# Refining a minibinder against molybdenum cofactor cytidylyltransferase

The target, molybdenum cofactor cytidylyltransferase from *Mesobacillus foraminis*: MGRNKLGMRVGGGTIGGMAFHAAFQSNLDQIIVVTQKGDTLGWMEPPICPSSRWTQAECEEAAAGQAYSLRRGVQAAIECKSDGIVVLLADQPFVQSAMINHLLSIFRTIMEDGEEVGVIASRHEGRQQPPLLFSESQFSKLLKLRGDTGARKIIQGMPKNLCRSIDYQDWRPFYDIDTEDDYLWIMGNKH

The starting 63-residue minibinder: VIVIILNFSDFDELLYFLYLLQNDDDDDDDDDDDERRRRFIAADARSRRATKERWRRRFEKKQ

Predicted structure:
Amino acid sequence: MGRNKLGMRVGGGTIGGMAFHAAFQSNLDQIIVVTQKGDTLGWMEPPICPSSRWTQAECEEAAAGQAYSLRRGVQAAIECKSDGIVVLLADQPFVQSAMINHLLSIFRTIMEDGEEVGVIASRHEGRQQPPLLFSESQFSKLLKLRGDTGARKIIQGMPKNLCRSIDYQDWRPFYDIDTEDDYLWIMGNKH
Amino acid sequence: VIVIILNFSDFDELLYFLYLLQNDDDDDDDDDDDERRRRFIAADARSRRATKERWRRRFEKKQ
Repeated sequence: MGRNKLGMRVGGGTIGGMAFHAAFQSNLDQIIVVTQKGDTLGWMEPPICPSSRWTQAECEEAAAGQAYSLRRGVQAAIECKSDGIVVLLADQPFVQSAMINHLLSIFRTIMEDGEEVGVIASRHEGRQQPPLLFSESQFSKLLKLRGDTGARKIIQGMPKNLCRSIDYQDWRPFYDIDTEDDYLWIMGNKH
Repeated sequence: VIVIILNFSDFDELLYFLYLLQNDDDDDDDDDDDERRRRFIAADARSRRATKERWRRRFEKKQ
């Protein structure tokens, strides 16, 4: 049995489990975990309890990339009639619930003021990256995202004032574990 | 608001989407959109590796 990287342990849980539990401990209404078909979630440590606050959304084409998993998650959000989504990556185990809550707080304040927003992005050293919040106004554009053709002409830009960013000084929440070297380095510096 | 937790395979696509959203005066040469996407993803992957090495070095200096 080959090793699933999401099931490799880092500190208080597995890589994917830590990302999930950051979301679960946040103020979010619902969590959708997008997986390949047949995924048993066996990579989740600490184990997750059954809860109405999370569901699994299977994506048959997930291994192909090309935004299939992202589009599946957006479709699930549409089915739940959500007013927005926060996108997390499972291979960023040190993401914090507070980062998710900060996106939500800004989003709620903008909406309560009767203003408009399309994207609220976390940012570190000038690079926008997950966690990202997309307003429902962007869902149709997200659904058109494909890995091969026409995306640029279909996905027209939005006014700059509809994109907000939150700057973070700490790099650790953004550290993604892609390779064995990434993993070994972080394990060697767990102090 | 609903959280969507994705595996890594869609990370580059997500970043490309952010790039497309924020470039509203993009001049349309005859460039292949698929080739432009591939160049963006490759450059982004190189930049991410360089950034991760910088984080490691800064962490090691704090000791």

The binder's N-terminal strand pairs with the target strands that carry Ile32 and Val86. A loop leads into its first helix, which lies against a hydrophobic target surface around Leu132 and Phe134. Its second helix reaches target Asp176, Trp171 and Trp185.

Every structure and binding effect here comes from computation, not experiment. Each step mutates the incumbent, the best design so far, and is compared with it.

## The two helices

Step 1 puts arginine in place of Asp10, valine in place of Phe17 and phenylalanine in place of Trp55, and is predicted to weaken binding. The variant cannot be placed reliably on the target. In the incumbent, loop residue Asp10 hydrogen-bonds to the backbone of target Ala67, Ser69 and Leu70, Phe17 rests against target Phe134 and Leu142, and Trp55 hydrogen-bonds to target His124. Any of these mutations could be responsible.

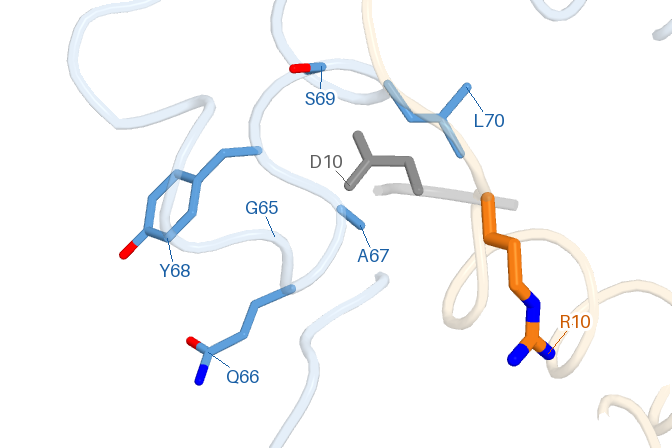
Arginine in place of Asp10, overlaid on the earlier pose near target Ala67, Ser69 and Leu70, with the old side chain gray, the new one orange and target residues blue. Throughout, dashed lines are the polar contacts of just the one model drawn; the text goes by what most predictions agree on, which may be fewer bonds.

Step 2 tries tyrosine in place of Phe11, in the first helix, and the modelled interface improves. The ring still lies against target Leu89 and Pro130, while a new hydrogen bond reaches target Gln129. The hydroxyl probably adds a polar contact without sacrificing packing. Tyr11 joins the incumbent.

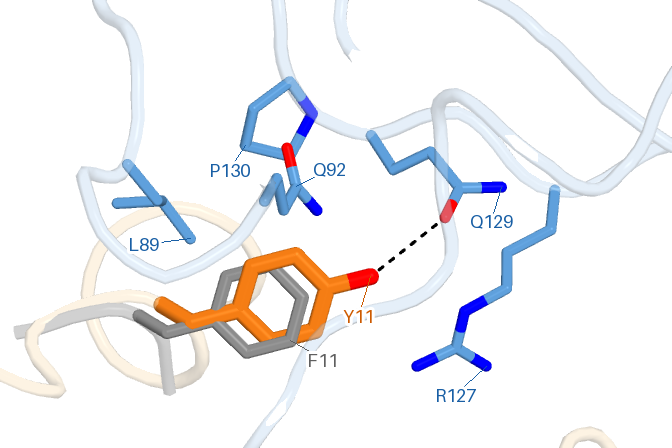
Tyrosine in place of Phe11, with target Leu89, Gln129 and Pro130.

In step 3, arginine in place of Phe59 underperforms in silico. Late in the second helix, Phe59 sits against target Trp171, Trp185 and Asn189. Arginine still touches the tryptophans and hydrogen-bonds to target Asn189 and His191, but comes close to the target's positively charged Arg172. A neutral ring seems to suit this aromatic patch better, so Phe59 stays.

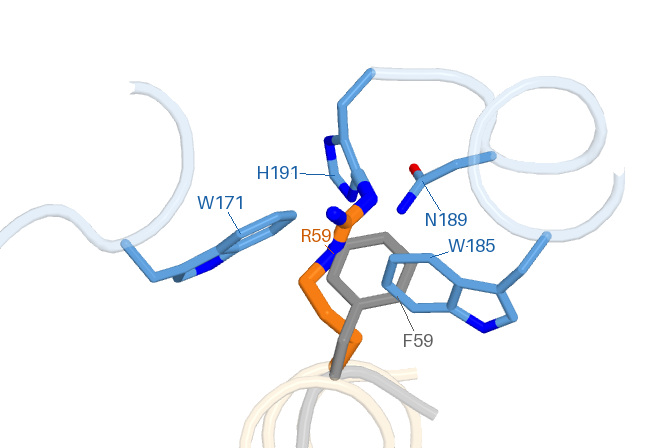
Arginine in place of Phe59, with target Trp171, Trp185, Asn189 and His191.

Methionine in place of Leu15, step 4, yields a predicted gain. This first-helix position keeps its contact with target Gln129 and now reaches target Pro130, plausibly because methionine is longer and more flexible. Binder Tyr11 also gains a hydrogen bond to target Arg127. Met15 is carried forward.

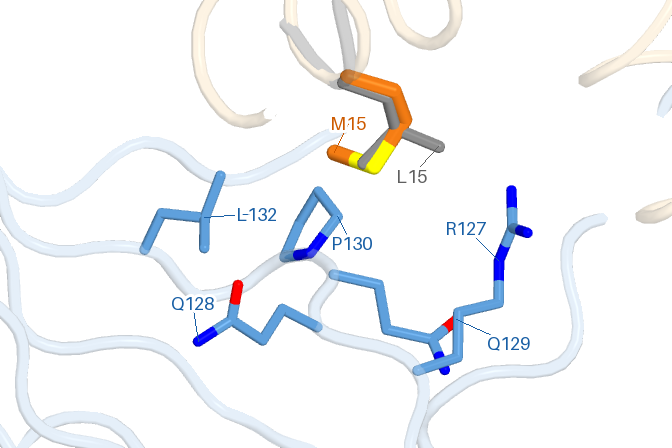
Methionine in place of Leu15, with target Arg127, Gln129 and Pro130.

Step 5 combines leucine in place of Phe17 with arginine in place of Phe59, and the modelled interface deteriorates sharply. Leu17 keeps the ring's hydrophobic partners but loses target Lys141. Arg59 holds on to target Trp185, loses Trp171 and again approaches Arg172. Giving up aromatic packing in both helices may be the cost, and neither mutation is kept.

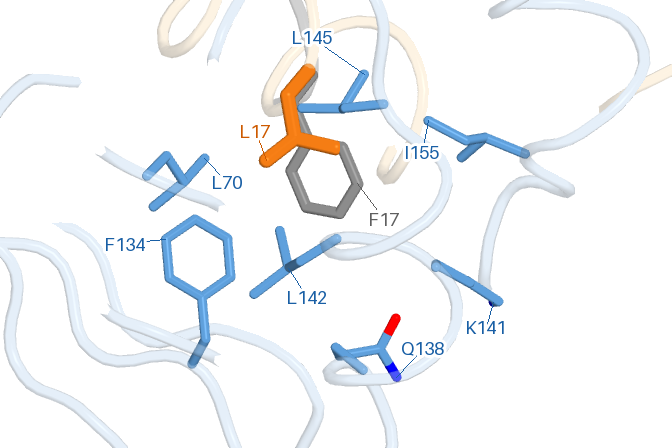
Leucine in place of Phe17, with target Phe134, Lys141, Leu142, Leu145 and Ile155.

Step 6, phenylalanine in place of Leu18, is predicted to weaken binding. Leucine, in the first helix, contacts target Gln128 and Leu132. The ring keeps Gln128 but trades Leu132 for target Val119 and Cys163, suggesting that it does not fit where leucine sits. Leu18 remains.

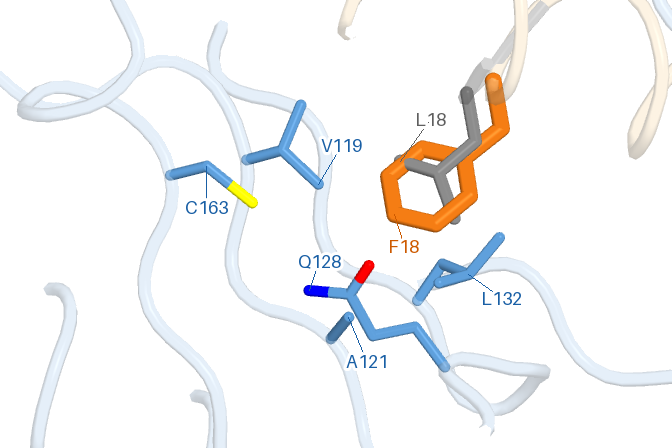
Phenylalanine in place of Leu18, with target Val119, Gln128, Leu132 and Cys163.

Step 7 tests arginine in place of Phe59 alone, now alongside Met15, and gives a predicted loss. Arginine touches both target tryptophans but loses Asn189 and His191. No close approach to target Arg172 appears, so poorer packing is a more consistent explanation than repulsion. The loss is milder than in step 5, implying that Leu17 did additional harm there. The incumbent stands.

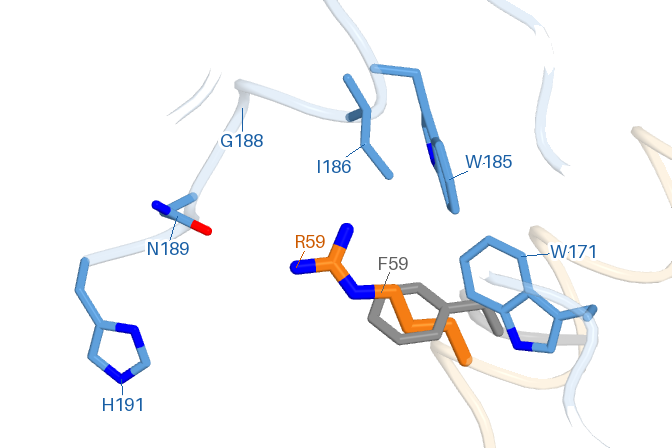
Arginine in place of Phe59, with target Trp171, Trp185, Asn189 and His191.

## The strand and its adjoining loop

Step 8 brings alanine in place of Val3, aspartate in place of Phe8 and isoleucine in place of Leu21, leaving predicted binding about level. Ala3 keeps the strand's backbone pairing but loses target Val86 and Leu88. In the loop, Asp8 gives up packing near target Gln36 and forms a salt bridge with target Lys5, though close to the acidic Asp91 and Asp178. Ile21, in the first helix, exchanges target Ile155 for Val119. These effects may cancel, and none of the mutations is adopted.

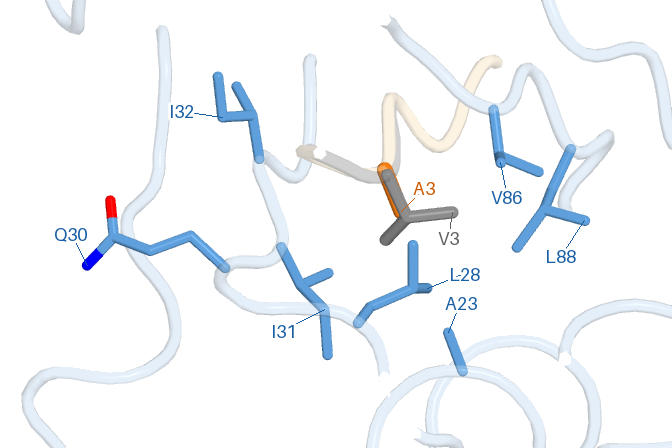
Alanine in place of Val3, with target Leu28, Ile31, Val86 and Leu88.

With isoleucine in place of Val3, valine in place of Phe17 and phenylalanine in place of Arg58, step 9 underperforms in silico. Ile3 reaches further, to target Ala23 and Ile100. However, Val17 retains only target Phe134 and Leu145, and Phe58 gives up the second helix's salt bridge to target Glu125 without finding a stable partner. The helix losses could mask a benefit in the strand, and all three mutations are dropped.

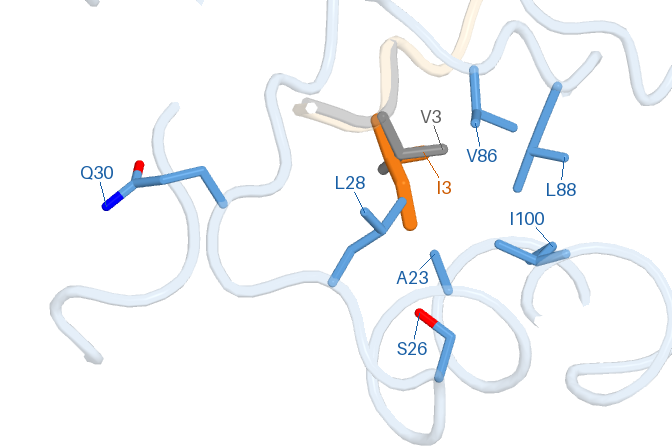
Isoleucine in place of Val3, with target Ala23, Leu28, Leu88 and Ile100.

Step 10 introduces leucine in place of Ile5, methionine in place of Ser9 and histidine in place of Arg48, and is predicted to strengthen binding. Leu5 preserves strand pairing while shifting from target Ile31 to Val33. Where the loop's serine only grazed the target, Met9 settles against its Gln66, Leu70 and Leu89. His48, in the second helix, replaces salt bridges to target Asp176 and Asp178 with a hydrogen bond to Asp176. Methionine's added hydrophobic contact is a plausible contributor, but no mutation is isolated. All three enter the incumbent.

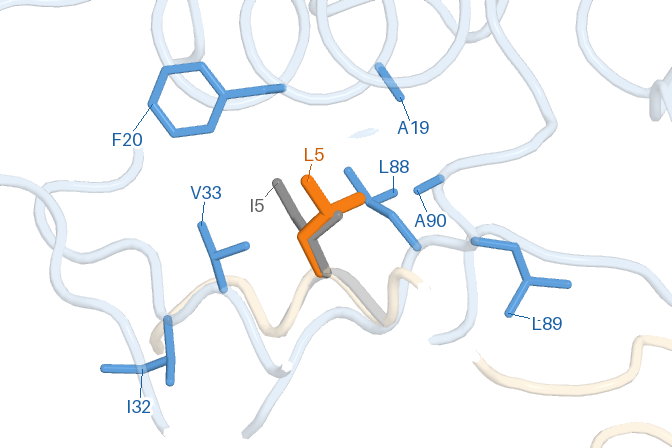
Leucine in place of Ile5, with target Phe20, Val33, Leu88 and Ala90.

## The first helix and its surroundings

Step 11 places phenylalanine in place of Leu21, for a predicted loss. Leucine by now contacts target Phe134, Lys141 and Leu142, and the ring adds target Gln138, Leu145 and Ile155. Contacts alone do not explain the result, although binder Phe17 and Leu18 each lose partners, which may indicate crowding. Leu21 stays.

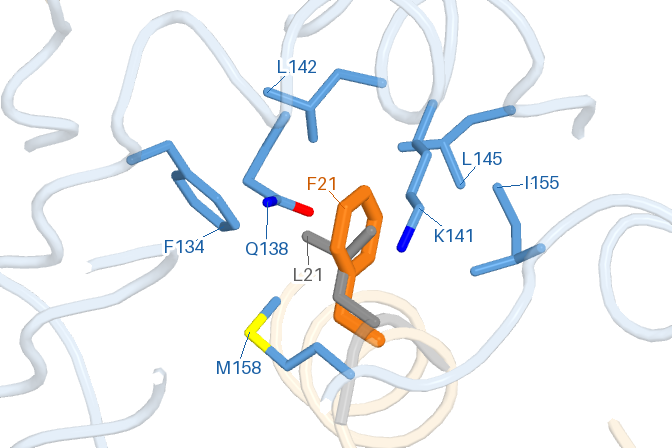
Phenylalanine in place of Leu21, among target Phe134, Gln138, Lys141, Leu142, Leu145 and Ile155.

Step 12 pairs alanine in place of Asn7 with phenylalanine in place of Arg36, and outperforms the incumbent in silico. Just past the strand, Ala7 keeps the backbone bond to target Val34 and packing with Thr35 and Trp43, but loses a hydrogen bond to target Asp39. In the second helix, Arg36 had no lasting contact, whereas Phe36 lies against target Arg152. An aromatic ring is a reasonable neighbor for that positive charge, though the credit cannot be divided. Both mutations are kept.

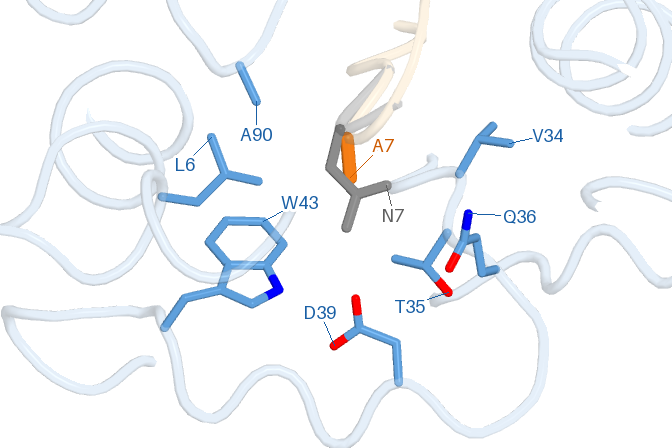
Alanine in place of Asn7, with target Val34, Thr35, Asp39 and Trp43.

Step 13 uses histidine in place of Asp10, glutamate in place of Leu20 and asparagine in place of Lys52, producing a large predicted loss. No dependable pose emerges. In the incumbent, Asp10 now only brushes target Gln66, but Leu20 rests on target Ala151 and Arg152, and Lys52 forms salt bridges with target Asp176, Asp178 and Asp182. Removing the charge facing that acidic cluster is one possible cause. The variant is discarded.

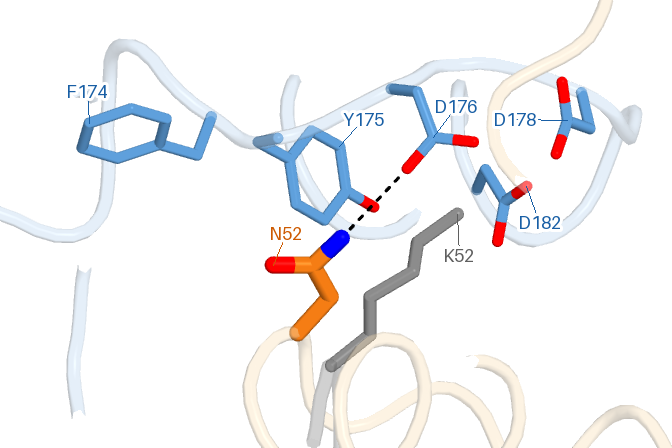
Asparagine in place of Lys52, with target Tyr175, Asp176, Asp178 and Asp182.

Valine in place of Leu21, step 14, makes little predicted difference. It keeps target Phe134 and touches Met158, but loses Lys141, Leu142 and Leu145. The position apparently tolerates a smaller aliphatic side chain better than a ring. The incumbent keeps leucine.

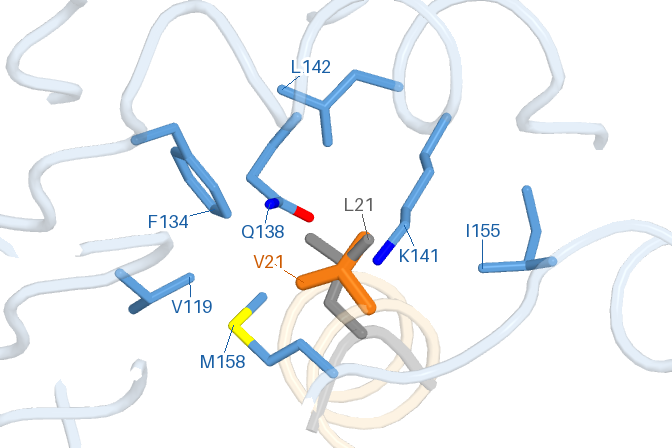
Valine in place of Leu21, with target Phe134, Lys141, Leu142 and Met158.

In step 15, serine in place of Asn23 leaves the modelled interface essentially as good as before. Both residues, in the loop after the first helix, only skim the target near Gly157, so little seems to be at stake. Asn23 is retained.

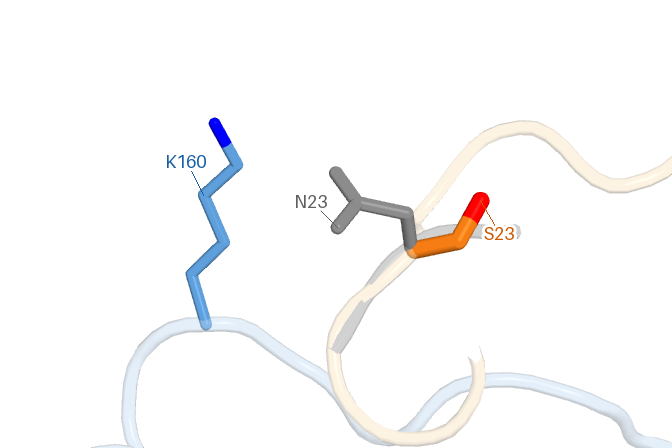
Serine in place of Asn23, near target Lys160.

Step 16 puts phenylalanine in place of each of Tyr11, Tyr16 and Leu20, and the modelled interface deteriorates. Phe11 packs more broadly but cannot hydrogen-bond to target Arg127 and Gln129. Phe16 loses a marginal contact with target Arg152, and Phe20 leaves target Ala151 and Arg152 for Leu145. Losing the hydroxyl at position 11 is a likely factor given step 2, though the other mutations may contribute. The variant is set aside.

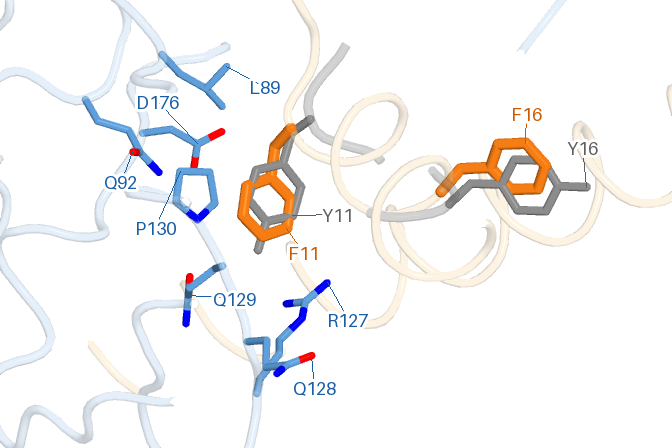
Phenylalanine in place of Tyr11 and Tyr16, with target Leu89, Arg127, Gln129 and Pro130.

## The whole interface

The best design overall is the one from step 12: VIVILLAFMDYDELMYFLYLLQNDDDDDDDDDDDEFRRRFIAADARSHRATKERWRRRFEKKQ

It carries Leu5, Ala7, Met9, Tyr11, Met15, Phe36 and His48. It far outperforms the starting design in silico, and its interface is modelled with confidence.

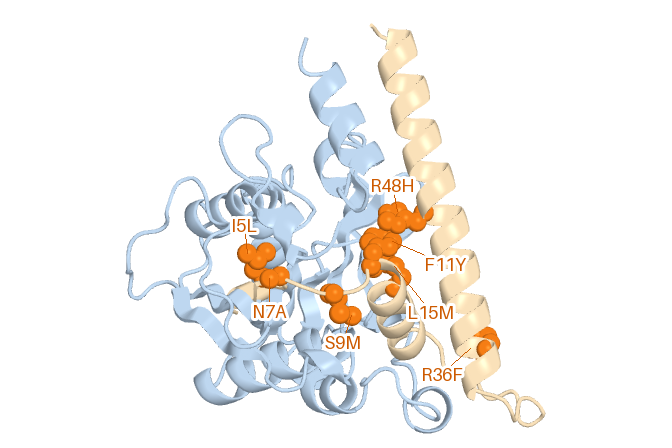
The final complex, with the target pale blue, the binder pale orange and side chains that differ from the start as orange spheres.

For this target, the predictions favor a hydrophobic strand at binder positions 1 to 6, paired by its backbone with the target strands on either side. In the first helix, they favor tyrosine at 11 for hydrogen bonding to target Arg127 and Gln129, methionine at 15 to reach target Pro130, and aliphatic side chains at 18 and 21 near target Leu132 and Phe134. Phenylalanine looks preferable at 17, although that position is never changed alone.

In the second helix, they favor phenylalanine at 59 against the target's tryptophans. Lys52, Trp55 and Arg58 also appear worth preserving for the target's aspartate cluster, His124 and Glu125 respectively, though that evidence comes from combined mutations, as does the support for Met9 and Phe36. The clearest things to avoid are arginine at 59 and phenylalanine at 18 or 21, where extra bulk brings a predicted loss even as it finds new contacts.